User: The target is a CMP/dCMP-type deaminase domain-containing protein from Bacillota.

Target sequence: MYVGVCIDTACTLGVCAERNAIFNMITNGEDAIRRVIAVNWKGEAIPPCGACREFMAQLMPEDYRSIEIMMDYEKERVITLGDLTPEWWL

Starting minibinder: AWSFVVLESKNNNNTLSQWRKKIKKIKKVIKKAQKKIKKIIKLKKKIKKIKKKKIKKILKRILKRILRILIIKISIELQQLQQELNSEA

Predicted structure:
Amino acid sequence: MYVGVCIDTACTLGVCAERNAIFNMITNGEDAIRRVIAVNWKGEAIPPCGACREFMAQLMPEDYRSIEIMMDYEKERVITLGDLTPEWWL
Amino acid sequence: AWSFVVLESKNNNNTLSQWRKKIKKIKKVIKKAQKKIKKIIKLKKKIKKIKKKKIKKILKRILKRILRILIIKISIELQQLQQELNSEA
Repeated sequence: MYVGVCIDTACTLGVCAERNAIFNMITNGEDAIRRVIAVNWKGEAIPPCGACREFMAQLMPEDYRSIEIMMDYEKERVITLGDLTPEWWL
Repeated sequence: AWSFVVLESKNNNNTLSQWRKKIKKIKKVIKKAQKKIKKIIKLKKKIKKIKKKKIKKILKRILKRILRILIIKISIELQQLQQELNSEA
């Protein structure tokens, strides 16, 4: 399990928390994602941005559609990255 | 404002319930860190209003040091928690 944090800084200096967590995983010798939750400052689960969807797809080109995305922490509602990438170019 | 991500690798077989419990522990640490950083941001705004340049410069330097120590402390706490949660069956 890997944690990434995004802190608001001056324009474009930040890195999305998703990519931060993924680089943490890769640095520790793992390269396959099972589940992701992104939590905003209000404590709400949010979907990954388009750049992070693309990054996960490029990391796992044959298997990214099965990556689970938790959309509601309290209800444990899960969708897939495949649901968020209909008609993807990969 | 802070956001965070928790990522589970395919080498882990946690149930959704087990994973949610681990996320709760991480959420708690992040919430505490957010409170402390908000206090520092408020102090930074107050220091901007100080008219005496010498005092303003000293307080900016002290605040920068406090923020650096806080970031290091939070990073260590998160790393230790991540390691602990990864050792749980």

Advisor: All structures and binding outcomes here are predicted from models of the complex, not measured.

User: What do the binder replacements L7I and S75Q do together?

Advisor: Leu7, on the binder's strand, rests against target Ala21, Ile22, Met25, Ile33 and Val36, while Ser75 has no lasting partner. The prediction is about level, so the starting design remains the current lead. Ile7 keeps those contacts except Met25, and Gln75 finds no partner.

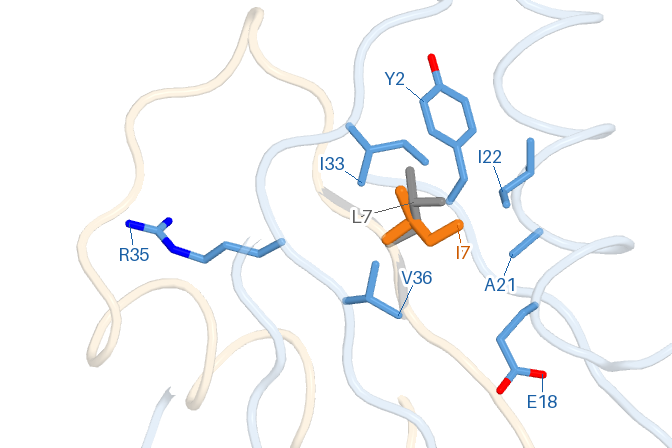
L7I near target Ala21, Ile22 and Val36, with the old side chain gray, the new one orange and target residues blue. Here and below, any dashes link polar atoms that lie close in one sampled model; the text counts only contacts that most of the models share.

User: What about V5A with K38R?

Advisor: The strand's Val5 touches target Ala17, Glu18, Ala21 and Ala38; Lys38, in the first helix, is unengaged. This mutant comes out ahead in the prediction and becomes the current lead. Ala5 keeps the backbone hydrogen bond to target Gly4 and touches Ala17 and Glu18, while Arg38 stays free. A smaller side chain may seat the strand better, though neither replacement is tested alone.

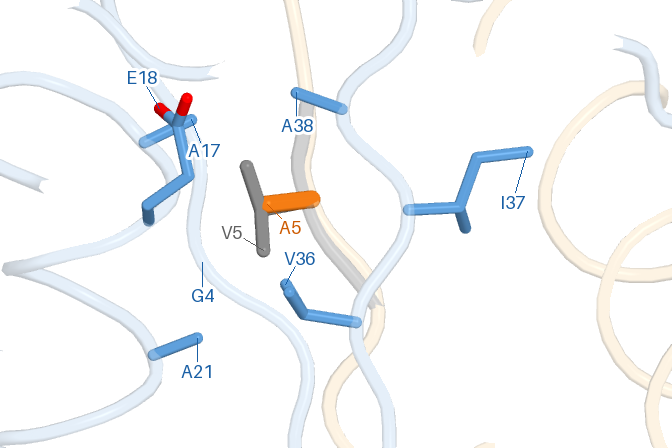
V5A among target Gly4, Ala17, Glu18 and Ala21.

User: And L16A with N86H?

Advisor: Leu16 lies against target Arg35 and Val78, and Asn86 hydrogen-bonds to the backbone of target Met1. In the prediction, the pair falls behind the current lead. Neither new residue holds a contact, so lost packing, the lost bond or both could be responsible.

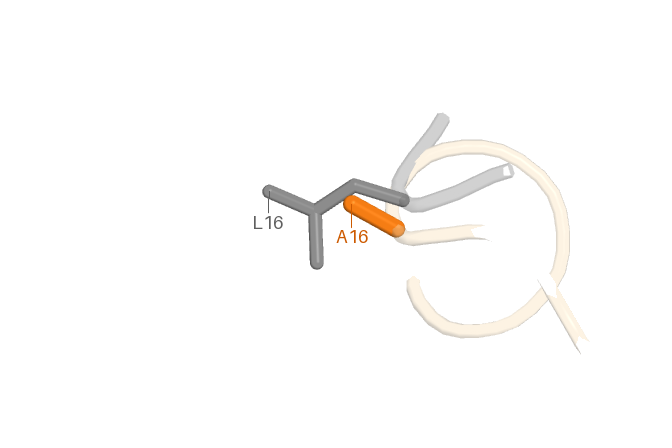
L16A, with the old binder overlaid on the new pose and no target residue near enough to draw.

User: How does I71Q fare?

Advisor: Ile71, in the second helix, has no stable hold on the target. The prediction hardly moves. Gln71 reaches target Ile7, apparently too little to matter, and is not kept.

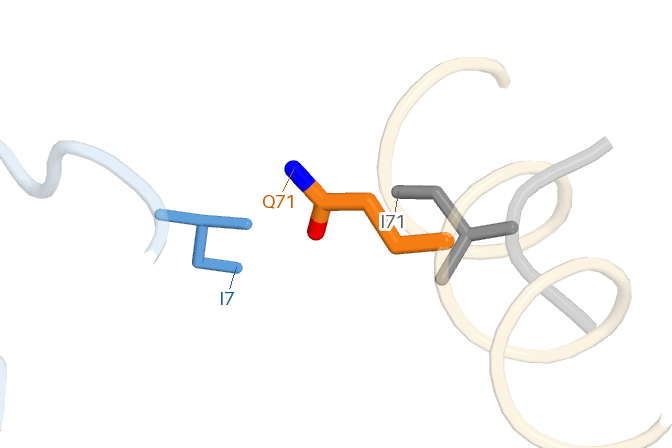
I71Q beside target Ile7.

User: Suppose we combine A5N, R20I, K24R and K27R?

Advisor: Ala5 touches target Ala17 and Glu18. Arg20 bonds to target Tyr73 and forms a salt bridge with Glu74, Lys24 grazes Tyr73, and Lys27 contacts Gly43 and Tyr73. The combination comes out behind in the prediction. Ile20 loses the salt bridge, although Arg24 makes its own to target Glu74 and Arg27 bonds to Tyr73. Asn5 bonds to the target's Ile37 backbone, but fitting a larger, polar group there may be costly, as may losing Arg20.

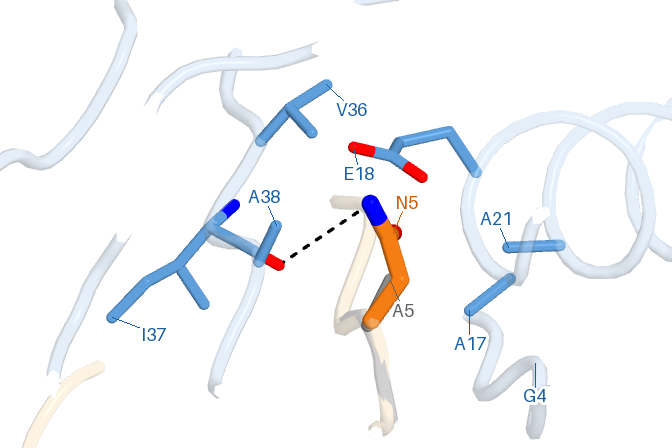
A5N among target Ala17, Glu18, Ala21 and Ile37.

User: What happens with K10E, N12F, L78F and N86R?

Advisor: Lys10, in a loop, forms a salt bridge with target Asp63. Asn12 hydrogen-bonds to target Arg34, Leu78 skims Val5, and Asn86 bonds to Met1. The prediction puts this mutant behind. All those bonds disappear, Phe78 finds no partner, and Arg86 rests on target Tyr2. Reversing the charge near target Asp63 is one plausible cause.

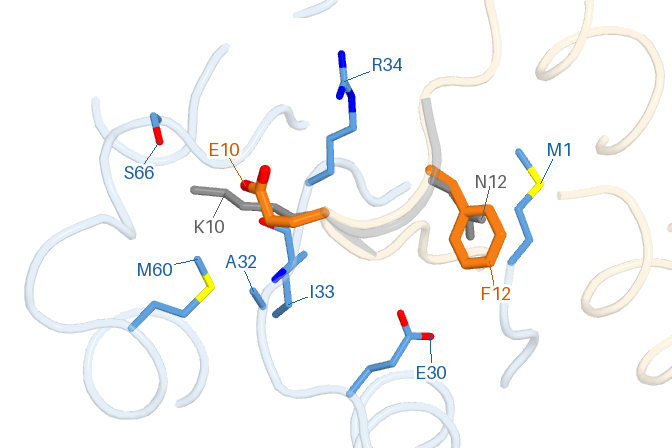
K10E and N12F near target Glu30, Ala32, Ile33 and Arg34.

User: How about W2G, K27R, I71Q and S75Q?

Advisor: Trp2 leans on target Ile7 and Lys27 contacts target Gly43 and Tyr73, while Ile71 and Ser75 are unengaged. Together the replacements come out ahead in the prediction, giving a new current lead. Gln71 hydrogen-bonds to the target's Cys6 backbone, and Gln75 to its Val3 and Val5 backbone and to Asn20. Arg27 forms a salt bridge with target Glu74. Neither glutamine helped earlier, so perhaps removing the bulky tryptophan lets the second helix approach, but no replacement can be credited alone.

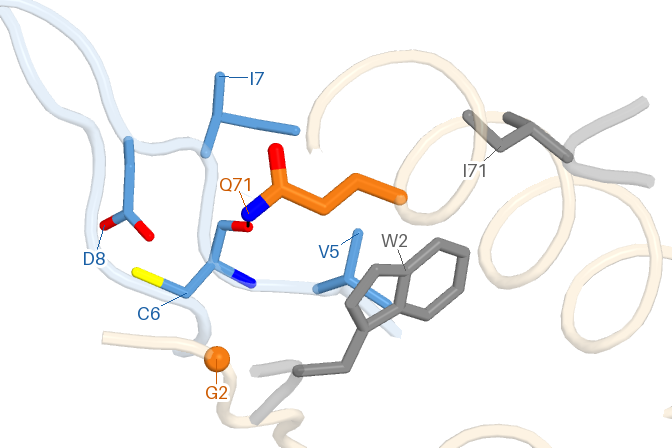
W2G and I71Q beside target Val5, Cys6, Ile7 and Asp8.

User: What does L7I do by itself?

Advisor: Leu7 sits among target Tyr2, Ala21, Ile22, Met25, Ile33 and Val36. The mutant draws level in the prediction and is not kept. Ile7 gives up some packing but retains the backbone bond to target Tyr2; this greasy pocket seems to accept either shape.

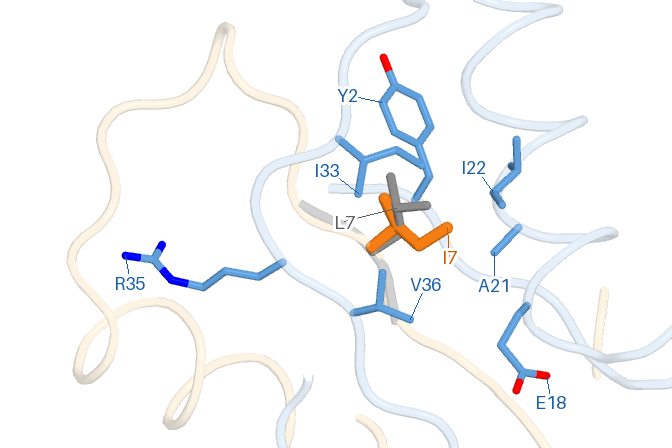
L7I among target Tyr2, Ala21, Ile22 and Val36.

User: And Q82V?

Advisor: Gln82, in the second helix, hydrogen-bonds to target Val3 and Asn24. The prediction is essentially unchanged, so Gln82 stays. Valine loses those bonds but still touches target Met1 and Val3, suggesting that packing suffices.

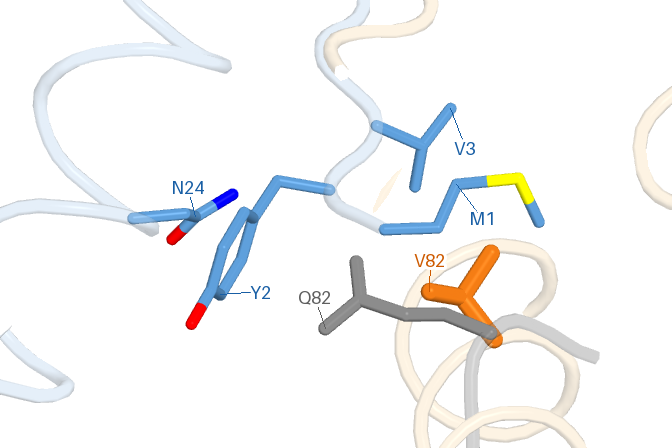
Q82V near target Met1, Tyr2, Val3 and Asn24.

User: Does N11K change anything?

Advisor: The loop residue Asn11 hydrogen-bonds to target Glu30. This mutant is neither ahead nor behind in the prediction, and the current lead stands. Lys11 touches target Glu30 but forms no salt bridge, despite the opposite charges.

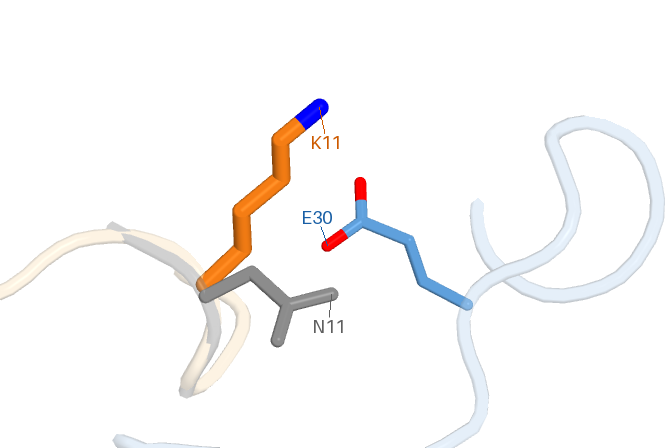
N11K beside target Glu30.

User: What about I23V?

Advisor: Ile23, in the first helix, meets target Ile37 and Tyr73. The prediction shows a near tie, so Ile23 remains. Valine reaches the same partners, which probably makes the missing carbon dispensable.

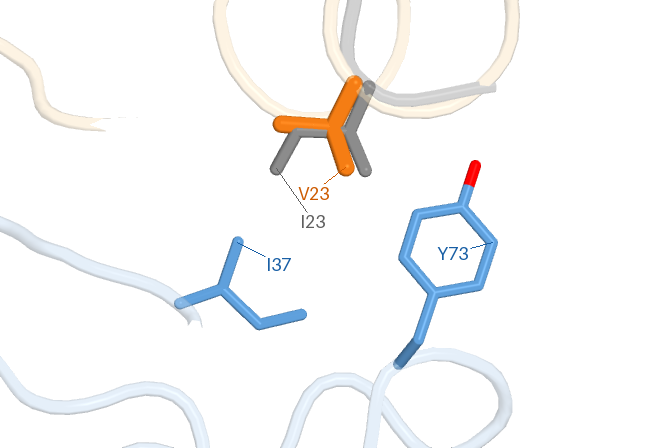
I23V between target Ile37 and Tyr73.

User: How do A5V, V6I, L7I and K10P fare together?

Advisor: Ala5, Val6 and Leu7 pair with the target's backbone at Gly4, Ile37 and Tyr2. Lys10 bonds to target Ala32, Arg34 and Asp63. This set ends up behind in the prediction. The strand pairing survives, but Pro10, lacking both a backbone NH and a charge, loses its bonds. Val5 may also crowd target Ala21. L7I alone was neutral, so suspicion falls on the others.

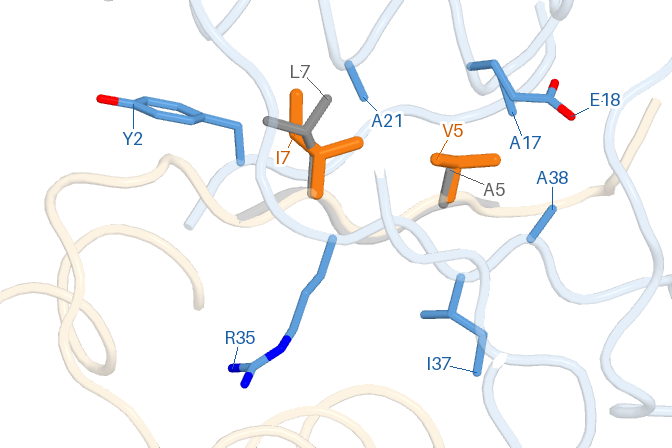
L7I and A5V near target Tyr2, Ala17, Ala21 and Ala38.

User: And F4M?

Advisor: The strand's Phe4 covers target Val5 and Val39. Predicted binding stays about even, and Phe4 is retained. Met4 loses that packing but keeps the backbone bond to target Val39, which may matter more than the ring.

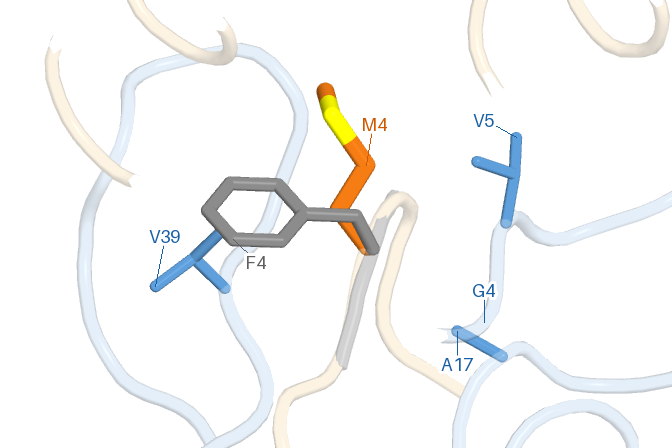
F4M near target Val5 and Val39.

User: What does K24E do?

Advisor: Lys24 only brushes target Tyr73. The mutant keeps pace with the current lead in the prediction, without displacing it. Glu24 hydrogen-bonds to target Tyr73, but binder Arg27 loses its salt bridge to target Glu74, so the effects may cancel.

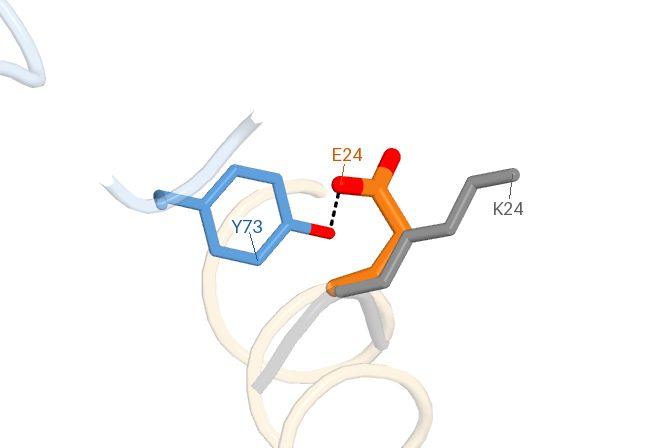
K24E beside target Tyr73.

User: What about I41Q with Q75L?

Advisor: Ile41 touches target Trp41, and Gln75 bonds to target Val3, Val5 and Asn20. The prediction places the pair behind. Gln41 loses contact, and Leu75 touches target Val5 but cannot make glutamine's hydrogen bonds. Binder Gln71 also loses its bond to target Cys6. The second helix probably grips less well, though either replacement could contribute.

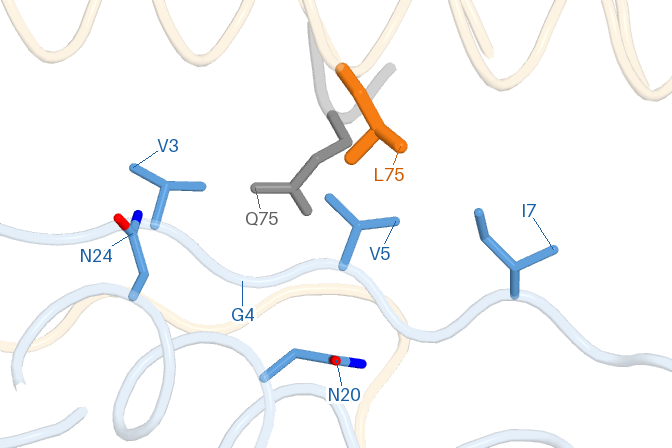
Q75L near target Val3, Val5 and Asn20.

User: And R68V?

Advisor: Arg68, in the second helix, hydrogen-bonds to the backbone of target Asp8. Valine comes out ahead in the prediction and joins the current lead. It rests against target Thr9, while binder Lys64 takes over the bond to target Asp8 and binder Gln71 gains contact with target Val5. A compact side chain may let the helix settle closer.

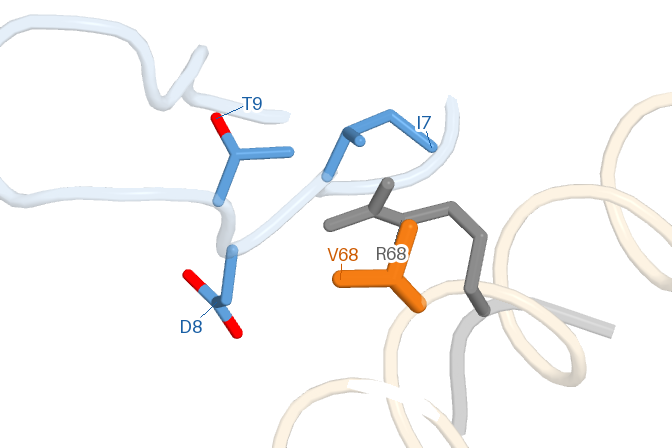
R68V near target Ile7, Asp8 and Thr9.

User: Which design is best overall, and what does this target want?

Advisor: The best carries W2G, V5A, K27R, K38R, R68V, I71Q and S75Q. It comes out far ahead of the start in the prediction, with a confidently modelled interface.

Final sequence: AGSFAVLESKNNNNTLSQWRKKIKKIRKVIKKAQKKIRKIIKLKKKIKKIKKKKIKKILKRILKRILVILQIKIQIELQQLQQELNSEA

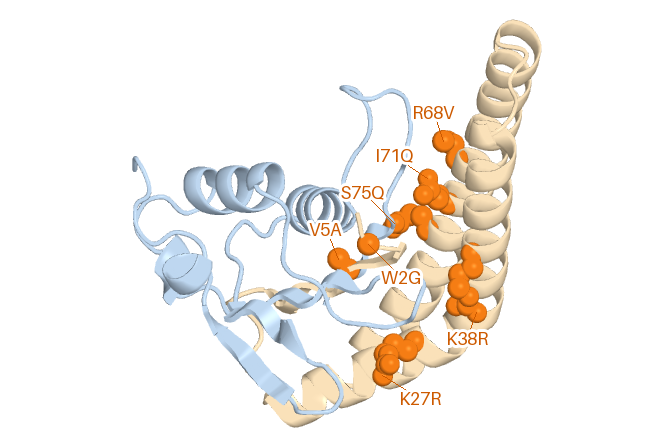
The final complex, with the target pale blue, the binder pale orange and changed side chains as orange spheres.

The predictions favor a binder strand, residues 3 to 8, paired through its backbone with the target's strands, with a small side chain at 5 and an aliphatic one at 7. Lys10 extends this hold to target Asp63. The first helix offers hydrophobic Leu16, Trp19 and Ile23 to the patch around target Ile37 and Met70, and Arg20 and Arg27 to acidic Glu74. The second helix does best with compact Val68, and with glutamines at 71 and 75 bonding to the target's backbone, alongside glycine at binder position 2.

Binder positions 4, 11, 23, 24 and 82 tolerate the replacements tried. The predictions argue against enlarging residue 5, putting glutamate or proline at 10, or giving up the contacts of Leu16, Arg20, Ile41, Gln75 and Asn86, although each of these warnings rests on mutants with several replacements.